# Antibody Fv variants against a staphylococcal autolysin GW domain

The target is the GW domain of the bifunctional autolysin from Staphylococcus epidermidis.

Target sequence: KQTQSIGKYSVKPTNNGLYSIAWGTKNQQLLAPNTLANQAFNASKAVYVGKDLYLYGTVNNRTGWIAAKDLIQNST

Starting Fv, with heavy (HC) and light (LC) chains each numbered sequentially: VH: EVQLVESGGGLVQPGGSLRLSCAASGFNSIITESNWVRQAPGKGLEWVGQIINLALSTTTHYAESVKGRFTISRDDSKNSLYLQMNSLKTEDTAVYYCARSSILQREDFYWGQGTTVTVSS VL: DIVMTQTPLSLSVTPGQPASISCKSSQSLLSPLGINFFNWVLQKPGQSPQRLIYEASNRDSGVPDRFSGSGSGTDFTLKISRVEAEDVGVYYCMQDGDGLTFGQGTKLEIK

Predicted complex (target, then binder):
Amino acid sequence: KQTQSIGKYSVKPTNNGLYSIAWGTKNQQLLAPNTLANQAFNASKAVYVGKDLYLYGTVNNRTGWIAAKDLIQNST
Amino acid sequence: EVQLVESGGGLVQPGGSLRLSCAASGFNSIITESNWVRQAPGKGLEWVGQIINLALSTTTHYAESVKGRFTISRDDSKNSLYLQMNSLKTEDTAVYYCARSSILQREDFYWGQGTTVTVSS
Amino acid sequence: DIVMTQTPLSLSVTPGQPASISCKSSQSLLSPLGINFFNWVLQKPGQSPQRLIYEASNRDSGVPDRFSGSGSGTDFTLKISRVEAEDVGVYYCMQDGDGLTFGQGTKLEIK
Repeated sequence: KQTQSIGKYSVKPTNNGLYSIAWGTKNQQLLAPNTLANQAFNASKAVYVGKDLYLYGTVNNRTGWIAAKDLIQNST
Repeated sequence: EVQLVESGGGLVQPGGSLRLSCAASGFNSIITESNWVRQAPGKGLEWVGQIINLALSTTTHYAESVKGRFTISRDDSKNSLYLQMNSLKTEDTAVYYCARSSILQREDFYWGQGTTVTVSS
Repeated sequence: DIVMTQTPLSLSVTPGQPASISCKSSQSLLSPLGINFFNWVLQKPGQSPQRLIYEASNRDSGVPDRFSGSGSGTDFTLKISRVEAEDVGVYYCMQDGDGLTFGQGTKLEIK
């Protein structure tokens, strides 16, 4: 089954982690911030929670939500 | 270098219509917020509306003063933003600017040079 | 609706002297992720608007370091440490968390 990509990003060294839901708390954390620094994140969808944007995608063979502020869109 | 160029302004009678365009070059963001902002002669800046592109979904929002009369749209193949203005009123007379930004890299924010709309008998 | 209130609406400044502009938002512009959806915009005579500061305190590329922004939530300040002739124009505060809303503008002149 193909997942449509909305871009490839790098995760900032200072980030909040990868979560099973967009506004997840500690219990919903799938990957800790230190495992994500500088890793490639391949996004497939986006949602706003209030004013804050979250992206859903795959990093380190896990799929989940990350805050958009924690991502860098590289040229190319 | 990123450039935004508005066009389509002109003189139109009350009740008429115009379509403004904003052509972008060098702007390659996927997740974007694009706004139309206007400035009446001698006045400050006034927001008209926006189109938010989340790649697989698109939403638009409008100032109350233009809701129902103005429509914002995009054409990805031309990297262009449009403002369709219907039922124009004399108070719509202004210079219209497009402003486009990357939602993820908020330092990527650009204004065009403006295009003038005059609504007069 | 968010209301943005600027003070003062007009400034006349001797070259080399500091200037300060304040802006107050009727609602907090600080998001749960710690982003202030607050900007400063300058429109020089005869030109389009250009953003100077985003997220309350980040200077845009090419903006001289004599410009600094501060504040969070509802109260924001733009400071120019030493005003130069090229700084003349109208300064607007702008929120961008829920559509856009501009302050009334502050006209900066050299005396």

All structures and effects reported here come from computational prediction of the interface, not from measurement.

## Trial 1: HC Leu104

Introducing phenylalanine in place of HC Leu104, in CDR-H3, greatly decreases predicted affinity. The leucine rests against target Tyr9, Ala68 and Leu71, whereas the phenylalanine variant cannot be placed reliably on the target. Both side chains are hydrophobic, so the larger, rigid ring may simply not fit. The starting design remains the reference, the best so far and the basis for the next trial.

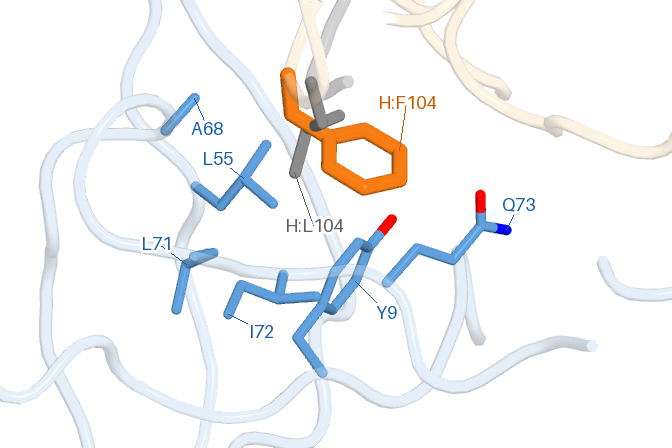
Phenylalanine (orange) in place of HC Leu104 (gray), with target residues including Tyr9, Ala68 and Leu71 in blue. Here and below, any dashes link polar atoms that lie close in one sampled model; the text goes by what most predictions agree on, which may be fewer bonds.

## Trial 2: LC Gly97

Glutamate in place of LC Gly97, in CDR-L3, likely makes the binder neither tighter nor looser than the reference. Glycine only grazes target Lys51, and glutamate lies against it without forming a salt bridge. The HC gains hydrogen bonds to target Gln73, while the losses include the backbone bond from LC Ser28 to target Lys51 and the contact of HC Ile103 with target Leu53. These changes may cancel out. The mutation is not kept.

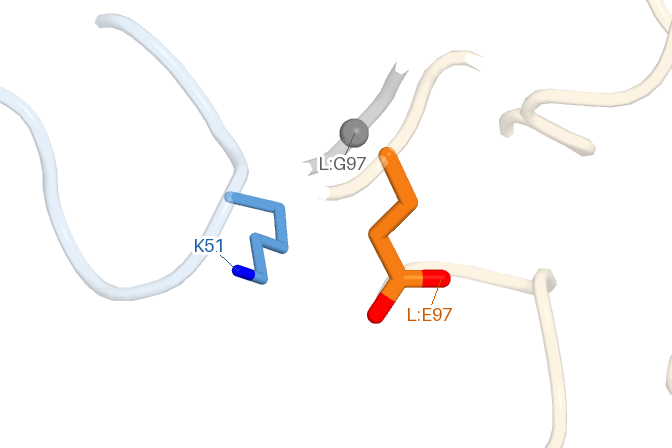
Glutamate in place of LC Gly97, beside target Lys51.

## Trial 3: LC Gly97

The variant with leucine in place of LC Gly97 is predicted to bind about as strongly as the reference. Leucine also reaches target Lys51, and the binder shifts on the target. HC Glu33 gains a salt bridge to that lysine, but hydrophobic contacts are reshuffled: HC Ile31 trades target Leu55 for Ile6, and HC Ile103 leaves target Leu53. With no net benefit, glycine stays.

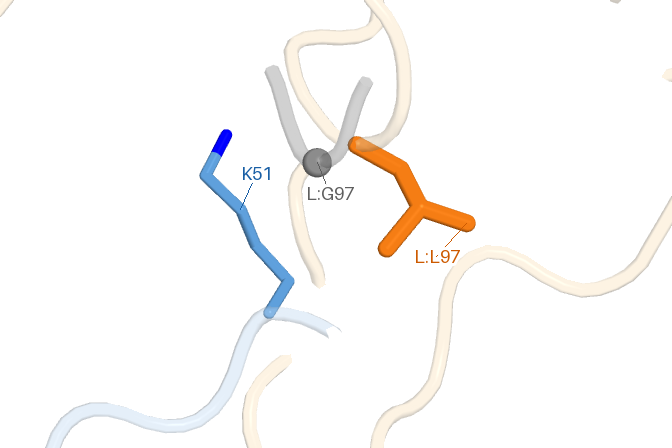
Leucine in place of LC Gly97, beside target Lys51.

## Trial 4: HC Asn28, Ser29 and Leu104

Introducing threonine in place of HC Asn28, tyrosine in place of HC Ser29 and valine in place of HC Leu104 greatly increases predicted affinity. In CDR-H1, HC Thr28 makes a backbone hydrogen bond to target Gln73, which asparagine only brushed. HC Tyr29, like the serine before it, hardly meets that glutamine. In CDR-H3, valine keeps the contacts with target Tyr9 and Leu71 but gives up Ala68, and neighbouring HC Gln105 gains a hydrogen bond to the backbone of target Gln73.

The shorter valine may let the loop settle closer, but the gain cannot be assigned to any one mutation. All three carry forward into the new reference.

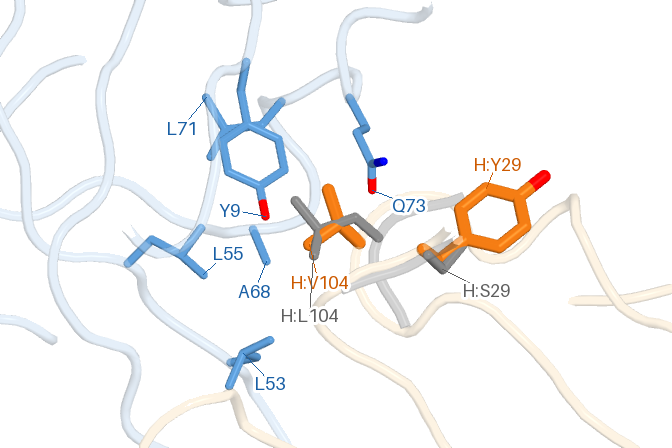
Valine in place of HC Leu104 and tyrosine in place of HC Ser29, with target residues including Tyr9, Ala68, Leu71 and Gln73.

## Trial 5: LC Gly97

Leucine in place of LC Gly97, now on the new reference, likely leaves binding about as tight as before. It again turns a glancing contact with target Lys51 into packing, and LC Asp98 gains a salt bridge to that lysine. However, LC Ser28 loses its backbone hydrogen bond to the lysine, and LC Phe37 no longer lies against it. The lysine seems merely to exchange partners, and the mutation is dropped.

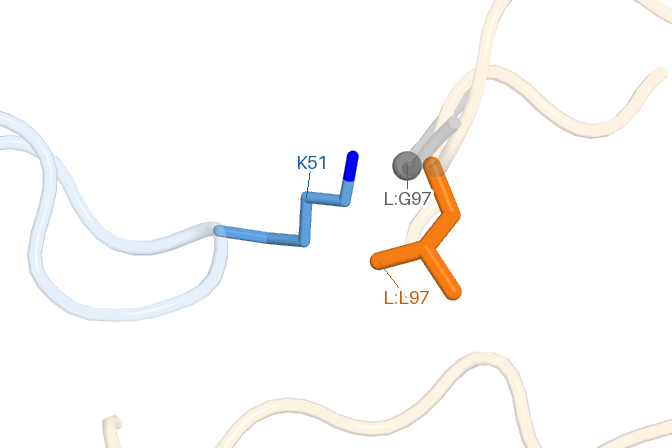
Leucine in place of LC Gly97, shown with target Lys51.

## Trial 6: LC Phe37

With tyrosine in place of LC Phe37, in CDR-L1, the variant is predicted to bind more strongly than the reference. Phenylalanine offers only packing against target Lys51. Tyrosine preserves this and adds hydrogen bonds to the lysine's backbone and to target Asp52, so its hydroxyl plausibly suits this polar spot. Elsewhere, HC Leu54 and Leu56 gain contact with target Leu53 and Gln4, respectively, while LC Ser28 loses its backbone bond to target Lys51. The tyrosine joins the reference.

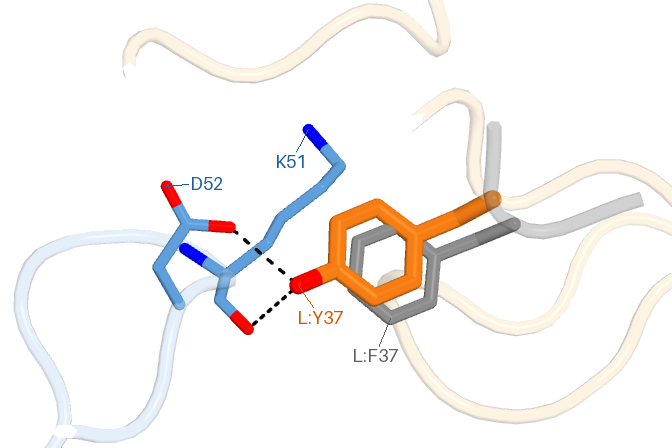
Tyrosine in place of LC Phe37, with target Lys51 and Asp52.

## Trial 7: HC Gln105

Introducing asparagine in place of HC Gln105, in CDR-H3, slightly increases computed affinity. Both amide residues lie against target Ile72 and Gln73 and hydrogen-bond to the latter's backbone. Adjacent HC Val104 now also reaches target Ile72, while LC Leu33 loses a backbone bond to target Lys69. Being one methylene shorter, asparagine may draw the loop a little closer. This variant becomes the reference.

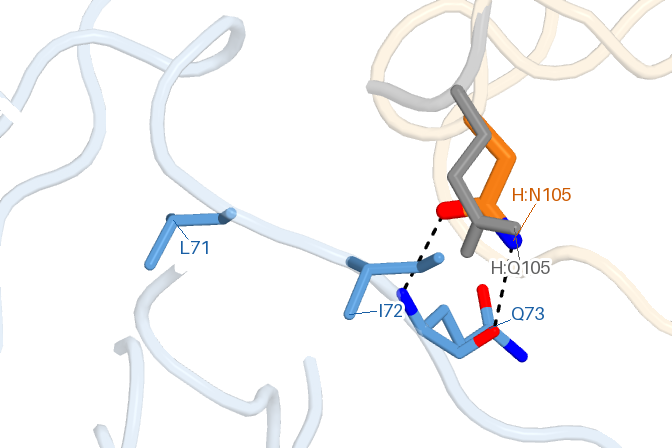
Asparagine in place of HC Gln105, with target Leu71, Ile72 and Gln73.

## Trial 8: HC Val104

Serine in place of HC Val104 is expected to make a much looser binder than the reference. Valine covers target Tyr9, Leu71 and Ile72, of which serine retains only Tyr9. HC Ile31 also loses target Leu55, although LC Pro32 gains target Trp23. A small polar side chain probably leaves this hydrophobic patch poorly filled. Taken with trial 1, this suggests a preference for a medium-sized aliphatic residue. Valine stays.

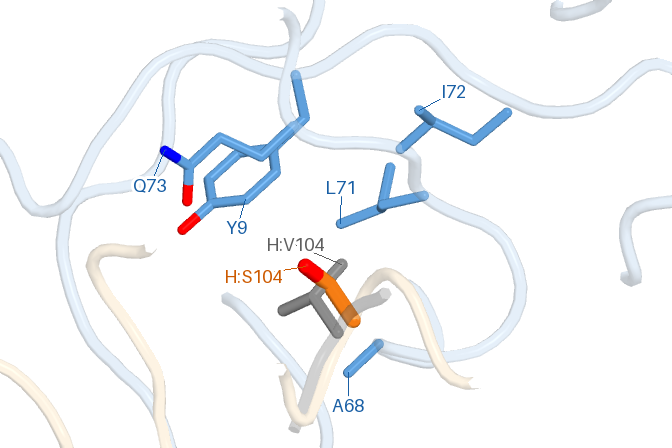
Serine in place of HC Val104, with target residues including Tyr9, Leu71 and Ile72.

## Trial 9: HC Tyr29

The variant carrying glutamate in place of HC Tyr29 is modelled as binding far less strongly than the reference. Tyrosine scarcely reaches target Gln73, whereas glutamate packs and hydrogen-bonds with it. Yet the flanking HC Thr28 and Ile30 lose their backbone bonds to that glutamine, and HC Ile30 leaves target Ile6. The direct bond may come at the cost of the CDR-H1 arrangement, and new packing elsewhere, such as HC Ile52 against target Tyr48, does not appear to compensate. The reference is unchanged.

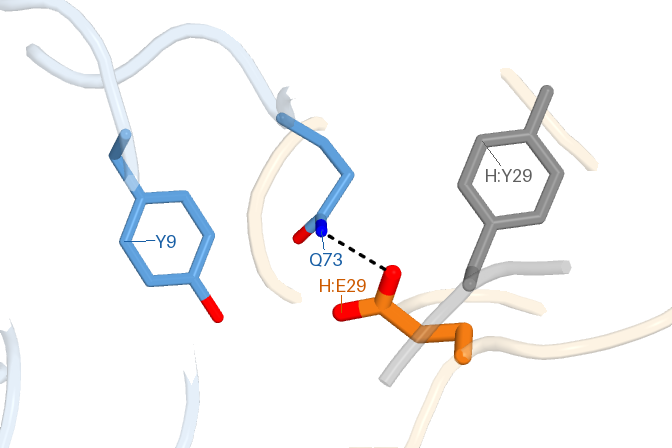
Glutamate in place of HC Tyr29, with target Tyr9 and Gln73.

## Trial 10: LC Ser31

Introducing histidine in place of LC Ser31, in CDR-L1, sharply decreases predicted affinity. Serine hydrogen-bonds to target Asp52, while histidine gives up that bond and leans on target Lys51. LC Tyr37 also loses its bond to the lysine's backbone, although new interactions appear, including a salt bridge from HC Glu33 to the same lysine. The bulkier ring probably disturbs a polar network that a small hydroxyl fits well. Serine is retained.

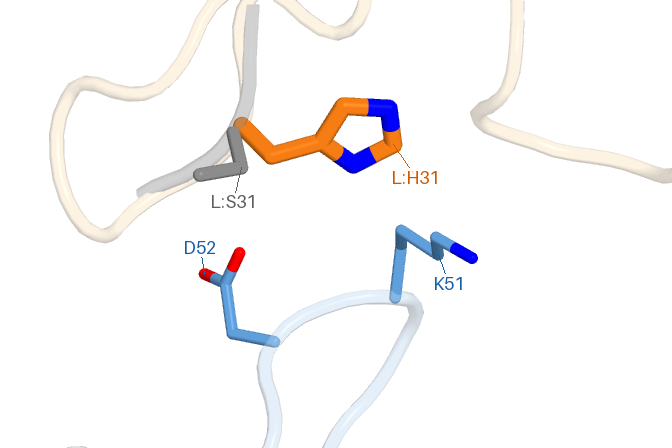
Histidine in place of LC Ser31, with target Lys51 and Asp52.

## Trial 11: HC Tyr29

Valine in place of HC Tyr29 likely makes the binder looser than the reference. Neither residue does more than skim target Gln73, so their own contacts do not explain the result. As with glutamate, HC Thr28 loses its backbone bond to target Gln73 and HC Ile30 leaves target Ile6. Here HC Ile31 also parts from target Leu55. Tyrosine may therefore act indirectly, by supporting the shape of CDR-H1, and it stays.

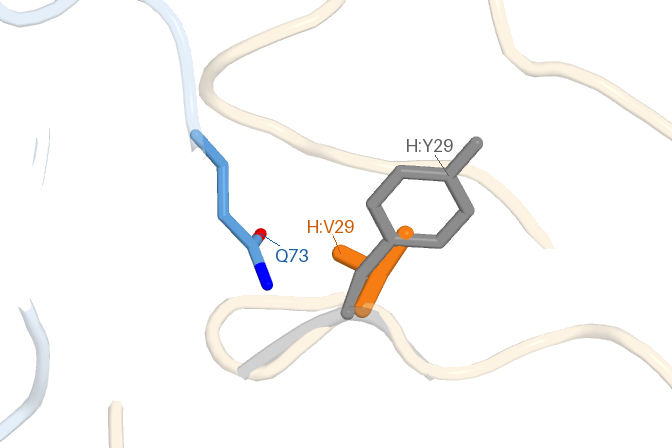
Valine in place of HC Tyr29, near target Gln73.

## Trial 12: HC Leu54

With tyrosine in place of HC Leu54, in CDR-H2, the variant is predicted to bind less strongly than the reference. Leucine sits on target strand residues Tyr48 and Leu53, and tyrosine extends this to Ala46. Neighbouring HC Ala55 moves from target Ile6 to Lys45 and Ala46. The ring may push the loop away from a better position, even though it touches more of the target. Leucine is kept.

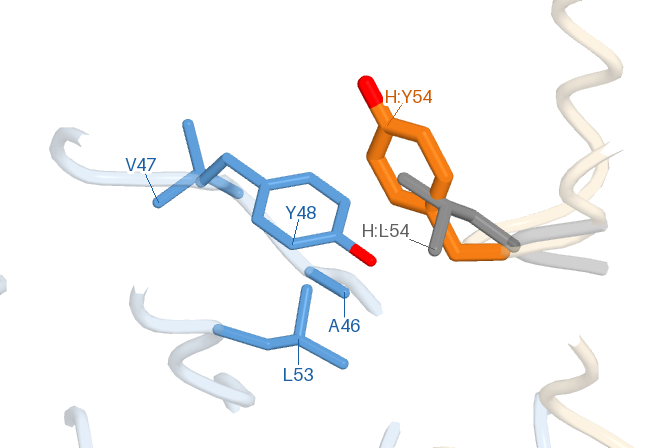
Tyrosine in place of HC Leu54, with target Ala46, Val47, Tyr48 and Leu53.

## Trial 13: LC Gly34

Introducing aspartate in place of LC Gly34, in CDR-L1, leaves predicted affinity essentially unchanged. Neither residue makes lasting contact with the target, which may be why the added charge is tolerated. Adjacent LC Leu33 regains its backbone hydrogen bond to target Lys69, with no evident benefit. The mutation is not carried forward.

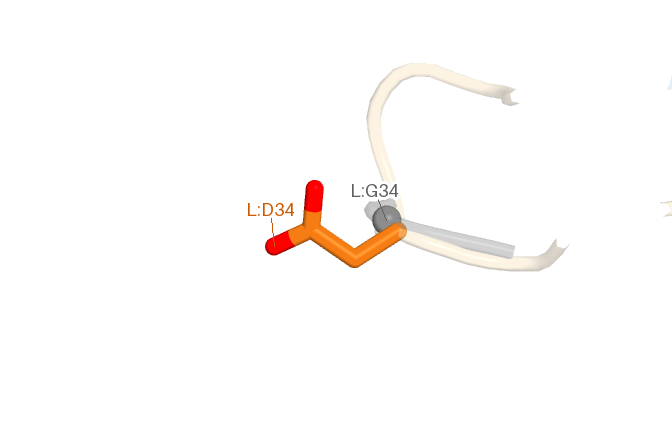
Aspartate in place of LC Gly34, with no target residue near enough to show.

## Trial 14: HC Asn105

Tyrosine in place of HC Asn105 is expected to give a far looser binder than the reference. It keeps asparagine's packing against target Ile72 and Gln73 and the bond to the latter's backbone, and it also reaches target Tyr9. However, HC Thr28 and Ile30 lose their backbone bonds to target Gln73, and HC Ile30 no longer packs there. The large ring may displace CDR-H1 from this shared partner, outweighing packing gained by HC Ile31, Ile52 and Leu54. Asparagine stays.

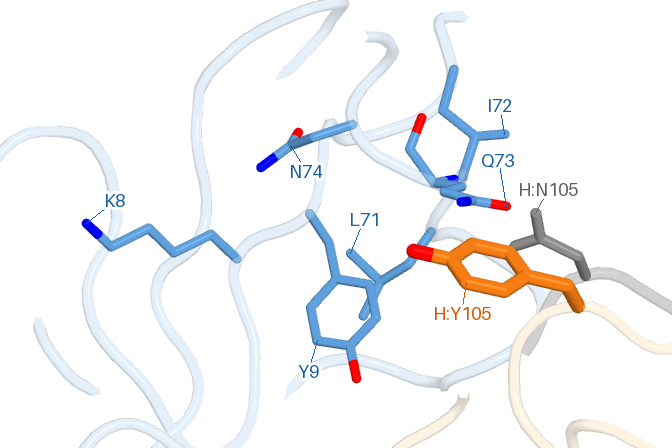
Tyrosine in place of HC Asn105, with target residues including Tyr9, Ile72 and Gln73.

## Final design

The best design overall is the reference from trial 7, carrying HC Thr28, Tyr29, Val104 and Asn105 together with LC Tyr37. It is predicted to bind far more strongly than the start, and its interface is modelled with confidence.

Final sequence: VH: EVQLVESGGGLVQPGGSLRLSCAASGFTYIITESNWVRQAPGKGLEWVGQIINLALSTTTHYAESVKGRFTISRDDSKNSLYLQMNSLKTEDTAVYYCARSSIVNREDFYWGQGTTVTVSS VL: DIVMTQTPLSLSVTPGQPASISCKSSQSLLSPLGINYFNWVLQKPGQSPQRLIYEASNRDSGVPDRFSGSGSGTDFTLKISRVEAEDVGVYYCMQDGDGLTFGQGTKLEIK

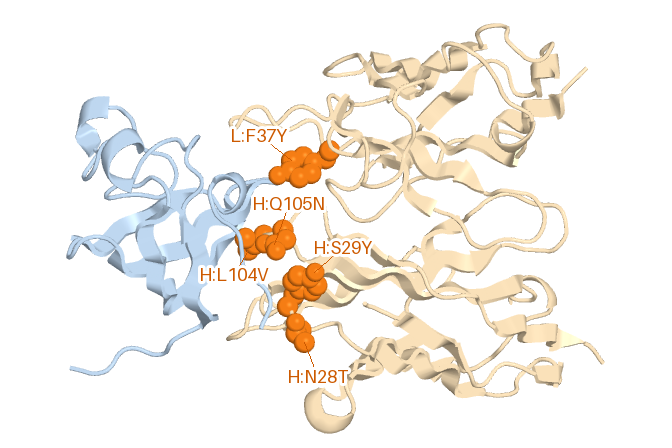
The whole final complex, with the target in pale blue, the binder in pale orange and side chains that differ from the start as orange spheres.

## What this target wants from a binder

The predictions favor a compact aliphatic side chain at HC 104, such as valine, against target Tyr9, Leu71 and Ile72. Beside it, HC 105 suits an amide that bonds to the backbone of target Gln73, with asparagine slightly ahead of glutamine. CDR-H1 holds the same target residue through backbone bonds from HC Thr28 and Ile30, apparently helped by tyrosine at HC 29. Leucine at HC 54 covers target Tyr48 and Leu53.

Around target Lys51 and Asp52, the predictions favor well-placed hydroxyls: a small serine at LC 31 and a tyrosine at LC 37 that both packs and hydrogen-bonds. The mutations tried at LC 34 and 97 make little difference.

The predictions disfavor phenylalanine or serine at HC 104, tyrosine at HC 54 or 105, glutamate or valine at HC 29, and histidine at LC 31. Several of these make new contacts of their own while other residues lose theirs, so a side chain is best judged by its modelled effect on the surrounding loops as well as by what it touches.